Side-chain changes in a minibinder against a Terrybacteria nucleotidase

The surface that the binder covered on this nucleotidase from Candidatus Terrybacteria was built from short helices and the loops beside them, with exposed phenylalanines and prolines among charged side chains. The binder, 63 residues long, laid two helices across it. All structures and binding effects described here were computed, and none was measured.

Target sequence: MQNSRILGLDLDGTLADHTFAKIAIARELGYTLSPPQTASAILRHIMQPEHYRTLQKRLYHDFAPHSPKTVGAEEALDELRVRGWDFLVISRRGGEDSQDLARQWVVQEYAGMIPSEQVFFVEEDAAKNTVAKEHGVLGYVDDQQEVLNYLASVKYRLLFDPFENFLTKTPPHIFLMHAWRELPQLLAPFE

Starting binder sequence: MSEEELKKEKEKAFKVFRKAYEKYAEEWYNKDLSKEEKEKLDKKFQELAKEFADILKALKKRR

The predicted pose of the binder on its target:
């Protein structure tokens, strides 16, 4: 019987906290960023496109293996796991080498909750919905509202906004999550 | 400086940087901070980011 409590998870900026890596790389490129400005939805409008592409390349190959788990994420997922939730990761990271590093990082940092075969990579954000629908994903966590807008098949879409960039204006079907510790309570109505 | 020695120095710098950031993140996510307190934390982390960037720059010159 298929588990009805399946949570899909973005990787970069959601499970993996790249804030200091982005600050350091951006500083080398001539930008001084505050932590809230490292959110991808904001950062890509701050940096010149060529610099943003350089930052992403350096991040995923040189810095991301050193990034910590996002504060509270492991604890929240462990609580949900005990309550019968299963997890899968859906990431847009391109490039086989970057994907291998990402898979290794997830298995290492979240071992016991997210096995290697439950880490999926897509070529574009819209393809995240295909994966979510195929696996019966009930809830999905991402740090970008634009990405969540593609997830039409997912009933419970959660925007991870730790720096409170998205204070009051999300569509009714997108739930704000300012800290991982909030997630177990946010998901309780669907249990 | 050998490539292996450069890798070890970079790993050491990353570990120091990661630990400093983890302390910042714990304070930010687990405290109800005023705007002024958030600005103070941000300034502290800008200093740490500058120190890290300077270390990486110095290591590149040792090649």
């Amino acid at each position: 019987m298929q588990n009805s409590r399946i949570l899909g998870l973005d990787l970069d900026g959601t499970l993996a906290d790249h804030t200091f890596a982005k600050i350091a790389i951006a500083r080398e490129l001539g930008y001084t960023l505050s932590p809230p400005q490292t959110a991808s939805a904001i950062l890509r409008h701050i940096m010149q496109p060529e610099h943003y592409r350089t930052l992403q390349k350096r991040l995923y190959h040189d810095f991301a293996p050193h990034s910590p788990k996002t504060v509270g994420a492991e604890e929240a997922l462990d609580e949900l796991r005990v309550r019968g939730w299963d997890f899968l990761v859906i990431s847009r990271r391109g490039g086989e080498d970057s994907q291998d590093l990402a898979r290794q990082w997830v298995v290492q940092e979240y071992a016991g909750m997210i096995p290697s075969e439950q880490v999926f990579f897509v070529e574009e954000d819209a393809a995240k919905n295909t994966v979510a629908k195929e696996h019966g994903v009930l809830g999905y966590v991402d740090d970008q509202q634009e990405v969540l807008n593609y997830l039409a098949s997912v009933k419970y879409r959660l925007l991870f906004d730790p720096f409170e960039n998205f204070l009051t204006k999300t569509p009714p079907h997108i739930f704000l999550m300012h800290a991982w510790r909030e997630l177990p309570q946010l998901l309780a109505p669907f249990e | 400086m050998s490539e292996e020695e450069l890798k070890k120095e970079k790993e050491k710098a990353f570990k120091v940087f990661r630990k400093a950031y983890e302390k910042y993140a714990e304070e930010w996510y687990n405290k109800d901070l005023s705007k002024e307190e958030k600005e103070k934390l941000d300034k502290k982390f800008q200093e740490l980011a500058k120190e890290f960037a300077d270390i990486l720059k110095a290591l590149k010159k040792r090649r």

Each mutant was made from the best design so far and compared with it. Edited residues are always the binder's.

1. In Arg18→Lys/Glu26→His/Phe45→Tyr, the first-helix residues Arg18 and Glu26 had rested on the target's Pro68 and grazed its Val71, respectively, while Phe45 in the second helix had no stable contact. The predicted affinity of this mutant trailed that of the starting design. Lys18 moved to the target's Phe20 and hydrogen-bonded to the backbone of His66, His26 still grazed Val71, and Tyr45 reached Ile23 and Pro35. These contacts did not explain the decline.

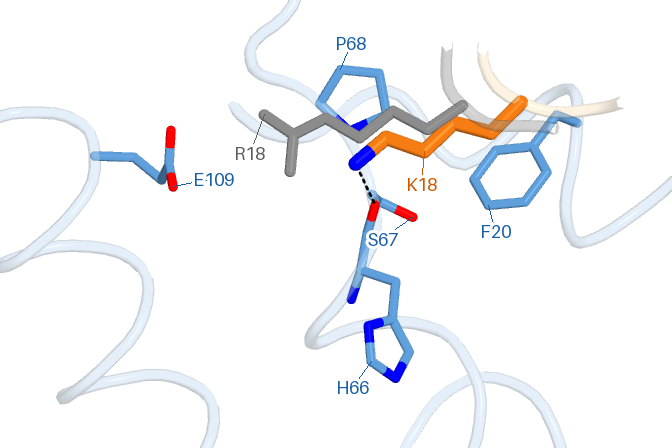
Arg18→Lys near the target's Phe20, His66 and Pro68, with the old side chain gray, the new one orange and target residues blue. In every panel, a dashed line is a polar contact in that particular model; the description keeps to bonds found in a majority of the models.

2. Arg18→Met changed only the arginine lying on the target's Pro68. As far as predicted binding went, the edit was detrimental. Met18 touched the target's Pro68 and Phe20, but the binder's Leu56 came off the target's Phe63. Methionine offers a long, flexible chain without charge, so arginine's polar tip may have mattered.

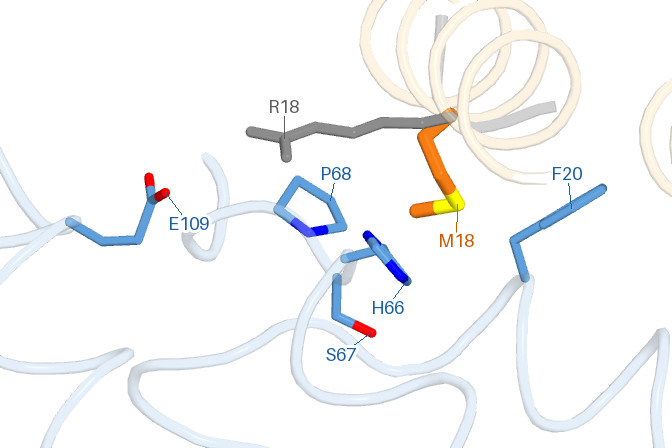
Arg18→Met with the target's Phe20, Pro68 and Glu109.

3. Glu22→Tyr/Glu26→Arg/Lys38→Pro replaced residues that had lain against the target's Pro68, brushed Val71 and brushed Glu164, respectively. The edits left a binder predicted to be weaker. Tyr22 stayed on Pro68 and Arg26 settled on Val71, but Pro38 made no lasting contact, and the binder's Tyr21 and Asp42 lost the target's Pro68 and Ser34. Proline, lacking an amide hydrogen, may have disturbed the second helix, though it was not tested alone.

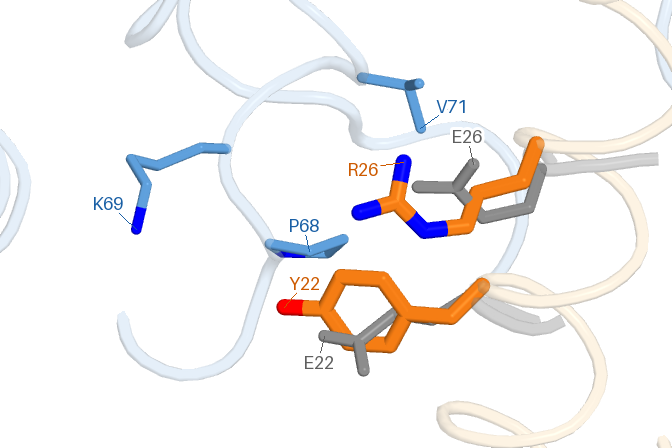
Glu22→Tyr/Glu26→Arg beside the target's Pro68, Lys69 and Val71.

4. In Phe14→Met/Arg18→Lys/Asp42→Leu, Phe14 had covered the target's Phe63 and His66, Arg18 its Pro68, and Asp42 its Ser34 and Pro35. The modelled affinity fell below that of the best design so far. Met14 and Lys18 kept the same partners, Leu42 lay against Pro35, Pro36 and Phe163, and the binder's Asp54 gained a salt bridge to the target's Arg27. The contacts offered no clear cause, although methionine may be a poorer match than a flat ring for aromatic neighbours.

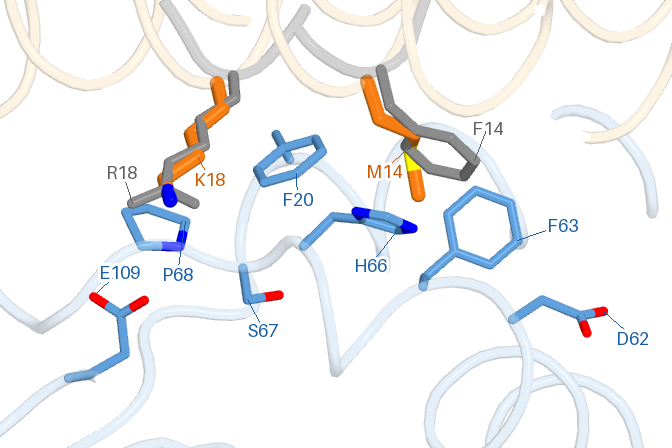
Arg18→Lys/Phe14→Met with the target's Phe63, His66 and Pro68.

5. Phe17→Val/Ala49→Arg/Ala53→Arg altered a ring that had sat on the target's Phe20 and two second-helix alanines, one lightly touching Ile23 and Arg27, the other Arg27 and Glu28. For predicted binding, the combination was severely detrimental. No reliable bound arrangement emerged. Long cationic side chains probably fitted badly so close to the target's Arg27, and valine would have covered less of Phe20, but these effects could not be separated.

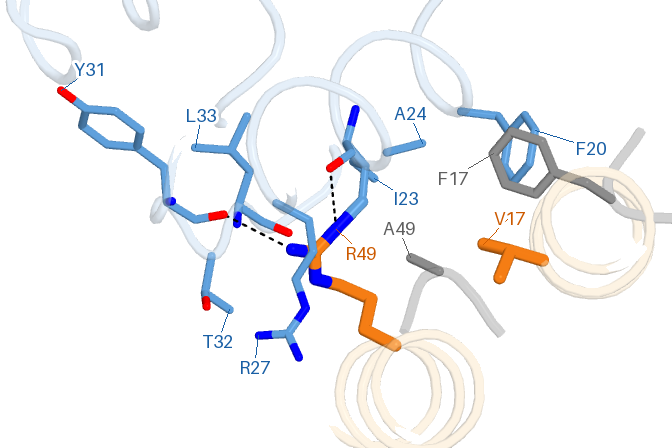
Ala49→Arg/Phe17→Val with the target's Phe20, Ile23 and Arg27.

6. Arg18→His returned to the arginine over the target's Pro68. The edit left the binder weaker in the calculations. His18 still met Pro68, while the binder's Leu56 again lost the target's Phe63. Since methionine alone and lysine in combinations had also fared worse, the reach and hydrogen-bonding capacity of the guanidinium group seemed useful here.

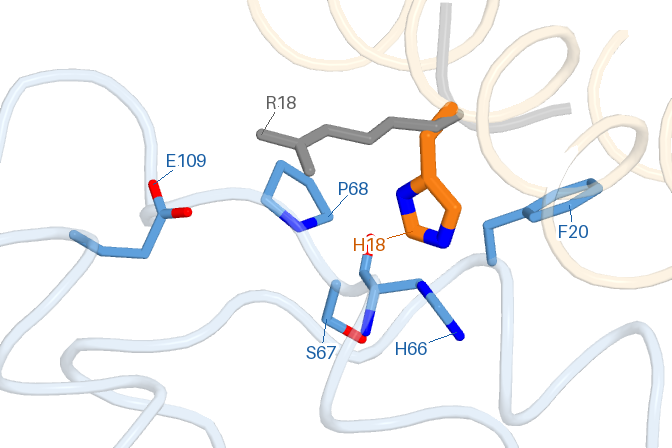
Arg18→His with the target's His66, Pro68 and Glu109.

7. In Tyr24→Ile/Lys38→Met/Asp42→Leu, Tyr24 had no persistent partner, Lys38 had skimmed the target's Glu164, and Asp42 had touched Ser34 and Pro35. The expected affinity trailed that of the best design so far. Neither Ile24 nor Met38 engaged the target, and Leu42 kept only Pro35. The binder's Ala49 reached the target's Phe20, but its Tyr21 lost a hydrogen bond to Thr19. The new hydrophobic side chains apparently found little to bury against.

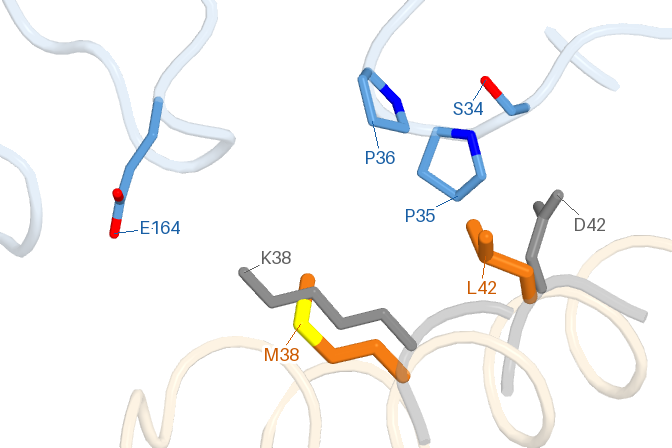
Asp42→Leu/Lys38→Met near the target's Ser34, Pro35, Pro36 and Glu164.

8. Tyr29→Gln removed a ring late in the first helix that had leaned on the target's Val71 and Pro162, at a position that also made a backbone hydrogen bond with Arg181. As far as computed binding went, the edit was about neutral. Gln29 gave up the packing but hydrogen-bonded to Arg181, suggesting that the ring was dispensable with that link in place. Tyr29 was retained for the next mutant.

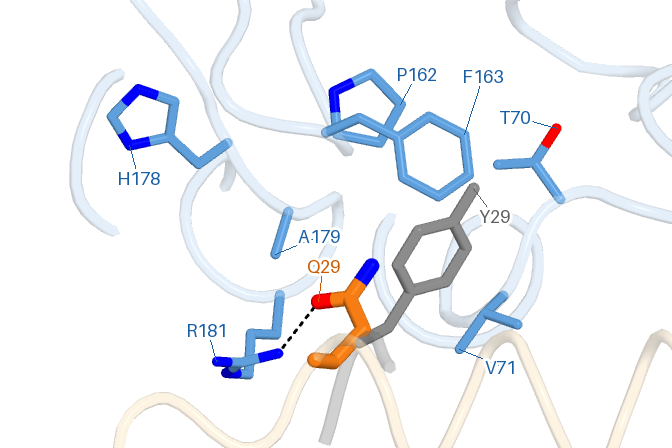
Tyr29→Gln among the target's Val71, Pro162 and Arg181.

9. Glu26→Gln took the charge off a side chain that had only grazed the target's Val71. It left a binder predicted to be about equally good, and was not kept. Gln26 sat more fully on Val71, but neither that nor the charge appeared to count for much.

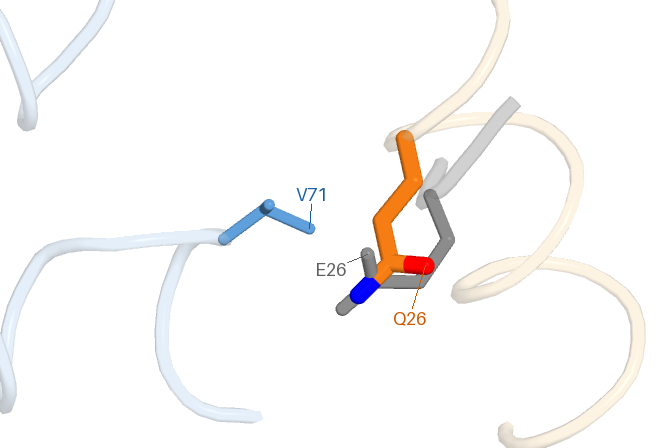
Glu26→Gln beside the target's Val71.

10. In Phe14→Gln/Tyr21→Trp/Phe45→Tyr, Phe14 had lain on the target's Phe63 and His66, and Phe45 had no regular partner. Tyr21 had hydrogen-bonded to the target's Asp17 and Thr19 and also touched Phe20 and Pro68. The predicted affinity was lower than that of the best design so far. The complex could not be modelled with confidence. Losing the ring at 14 or crowding position 21 with an indole were both plausible causes.

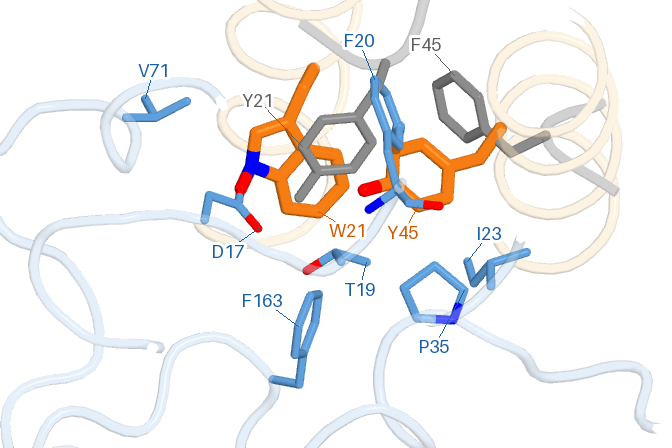
Tyr21→Trp/Phe45→Tyr with the target's Asp17, Thr19, Phe20 and Ile23.

11. Ala25→Gly/Tyr29→Phe/Asp42→Tyr changed an alanine just reaching the target's Val71, the tyrosine at Val71, Pro162 and Arg181, and the aspartate on Ser34 and Pro35. In terms of modelled binding, the set was strongly detrimental. The binder's placement was too uncertain to read contacts from. Glycine may have loosened the first helix, or tyrosine may have been too bulky at 42.

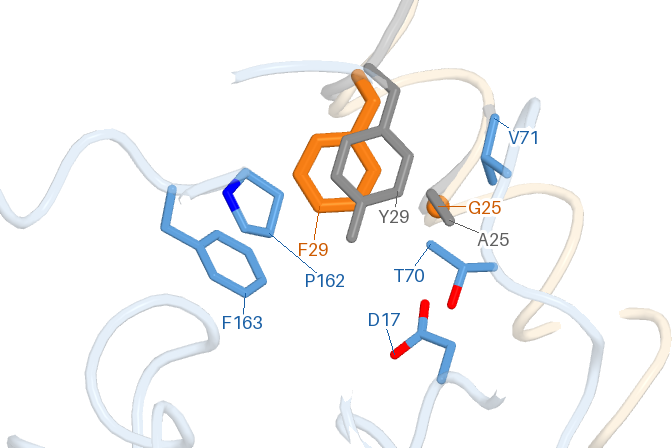
Tyr29→Phe/Ala25→Gly near the target's Val71, Pro162 and Phe163.

12. Tyr21→Asn shortened the first-helix residue that had hydrogen-bonded to the target's Asp17 and Thr19 and lain against Phe20 and Pro68. The edit left the binder stronger by prediction, and this mutant became the best design so far. Asn21 hydrogen-bonded to Asp17 and the backbone of Phe20 while still touching Phe20 and Pro68. The binder's Arg18 now bonded to the target's Ser67 backbone and its Phe45 reached Thr19 and Ile23, although Phe52 and Leu56 lost the target's Ala24 and Phe63. The compact amide probably let the helices settle closer here while satisfying the polar groups beneath.

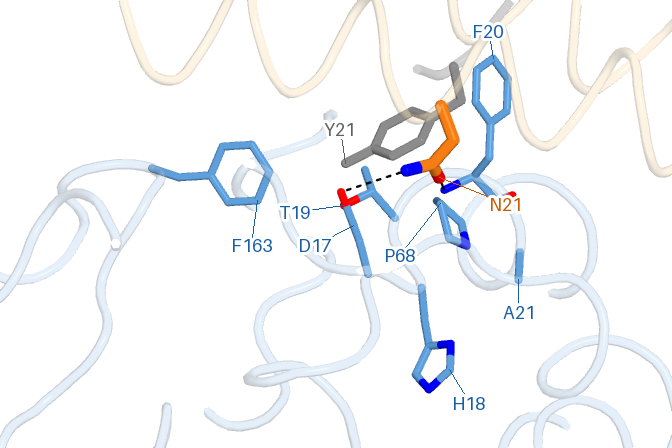
Tyr21→Asn with the target's Asp17, Thr19, Phe20 and Pro68.

13. In Glu11→Asp/Tyr29→Gln/Lys50→Asp, Glu11 had no stable contact, Tyr29 now spanned the target's Thr70, Val71, Pro162 and Phe163, and Lys50 lay against its Arg27. The predicted affinity far exceeded that of the best design so far, and all three edits were carried forward. Asp11 brushed His66, Gln29 touched Val71 and made a backbone hydrogen bond with Arg181, and Asp50 formed a salt bridge with Arg27. The binder's Tyr24 also reached the target's Pro35 and Phe163. Turning like charges into an ion pair was the likeliest reason, since Tyr29→Gln had been about neutral earlier, but Asp50 was never isolated.

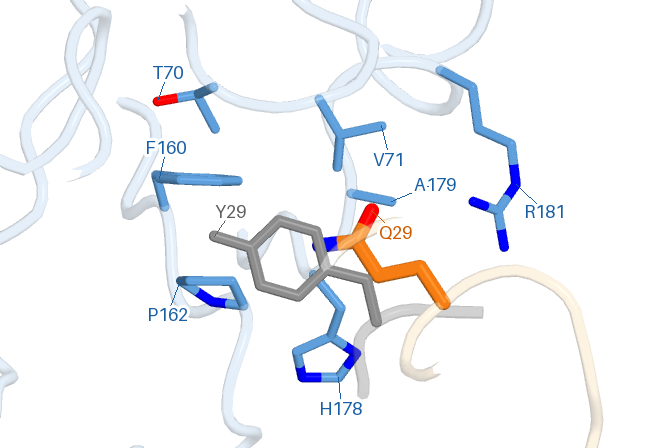
Tyr29→Gln with the target's Val71, Pro162 and Arg181.

14. Asn21→Ser trimmed the amide bonded to the target's Asp17 and Phe20 backbone. As far as expected binding went, the edit was highly detrimental. Ser21 still touched Phe20 and Pro68 but lost the hydrogen bonds, and the binder's Arg18 let go of the target's Ser67. Smallness was evidently not enough, and serine was probably too short to bridge the same partners.

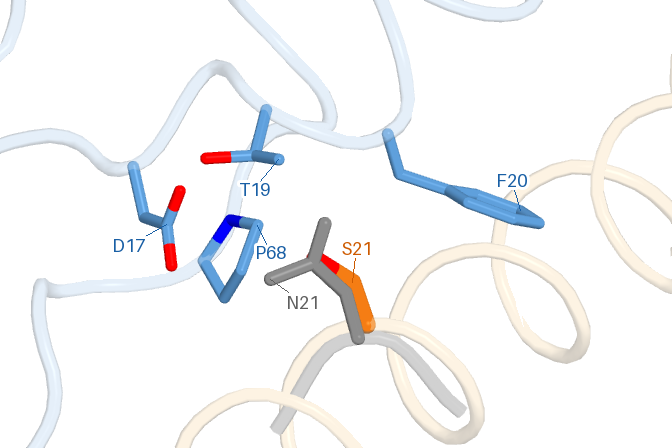
Asn21→Ser with the target's Asp17, Phe20 and Pro68.

15. In Phe14→Tyr/Gln29→Leu/Gln46→Glu, Phe14 had nestled among the target's Phe20, Phe63 and His66, Gln29 had met Val71 and Arg181, and Gln46 had rested on Leu33. The edits left a weaker predicted binder. Tyr14 hydrogen-bonded to the backbone of Asp62 but left Phe20, Leu29 kept Val71 without the Arg181 bond, and Glu46 shifted to Ser34. Any of those losses could have outweighed the new bond.

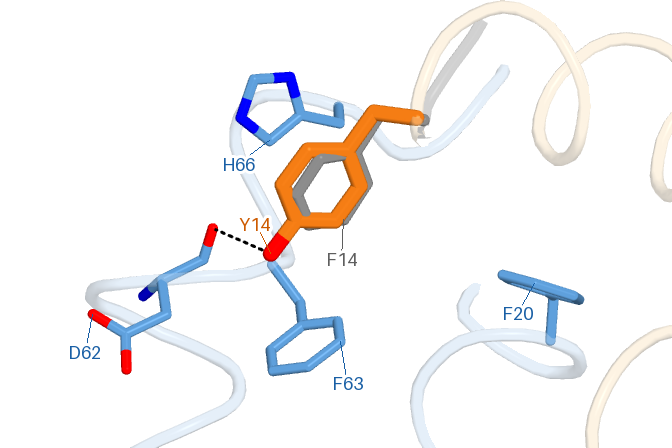
Phe14→Tyr with the target's Phe20, Asp62, Phe63 and His66.

16. Trp28→Leu/Asn30→Ser replaced an indole lying on the target's Phe163 and Glu164 and an asparagine with no steady partner. The computed affinity exceeded that of the best design so far, and both edits were kept. Leu28 touched only Phe163, Ser30 stayed clear of the target, and the binder's Gln29 gained the target's Ala179. Leucine may have covered the ring without crowding the loop, although serine could also have contributed.

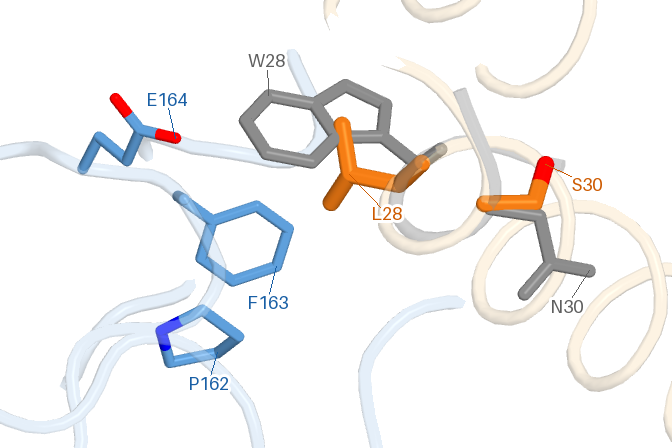
Trp28→Leu/Asn30→Ser beside the target's Pro162, Phe163 and Glu164.

That last mutant was the best overall, with a confidently modelled interface and far better predicted binding than the start. It carried Glu11→Asp/Tyr21→Asn/Trp28→Leu/Tyr29→Gln/Asn30→Ser/Lys50→Asp.

Final binder sequence: MSEEELKKEKDKAFKVFRKANEKYAEELQSKDLSKEEKEKLDKKFQELADEFADILKALKKRR

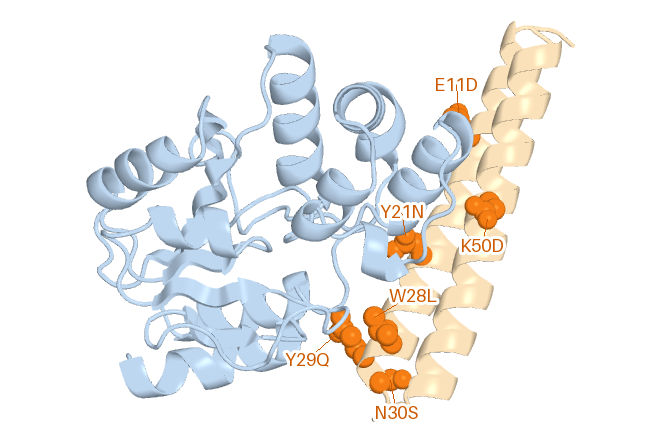
The final complex, with the target pale blue, the binder pale orange and side chains that differ from the start as orange spheres.

The predictions favored a hydrophobic cover for the target's Phe20, Ile23 and Phe63, supplied by the binder's Phe14, Phe17, Phe45, Phe52 and Leu56, with alanines at 49 and 53 where the helices came close. The clearest preference was for asparagine at binder position 21, bonding to the target's Asp17 and Phe20 backbone. Arginine was preferred at 18, where it finally reached the target's Ser67 and Glu109. Less directly, the predictions favored acids at binder positions 50 and 54 facing the target's Arg27, leucine at 28 on Phe163, and a residue at 29 that preserved the link to Arg181.

They argued against serine at 21 and against replacing Arg18. On the weaker evidence of combined edits, they also disfavored positive charge near the target's Arg27, loss of the binder's Phe14 or Phe17, hydrophobic replacements for Asp42, and new glycine or proline within the helices.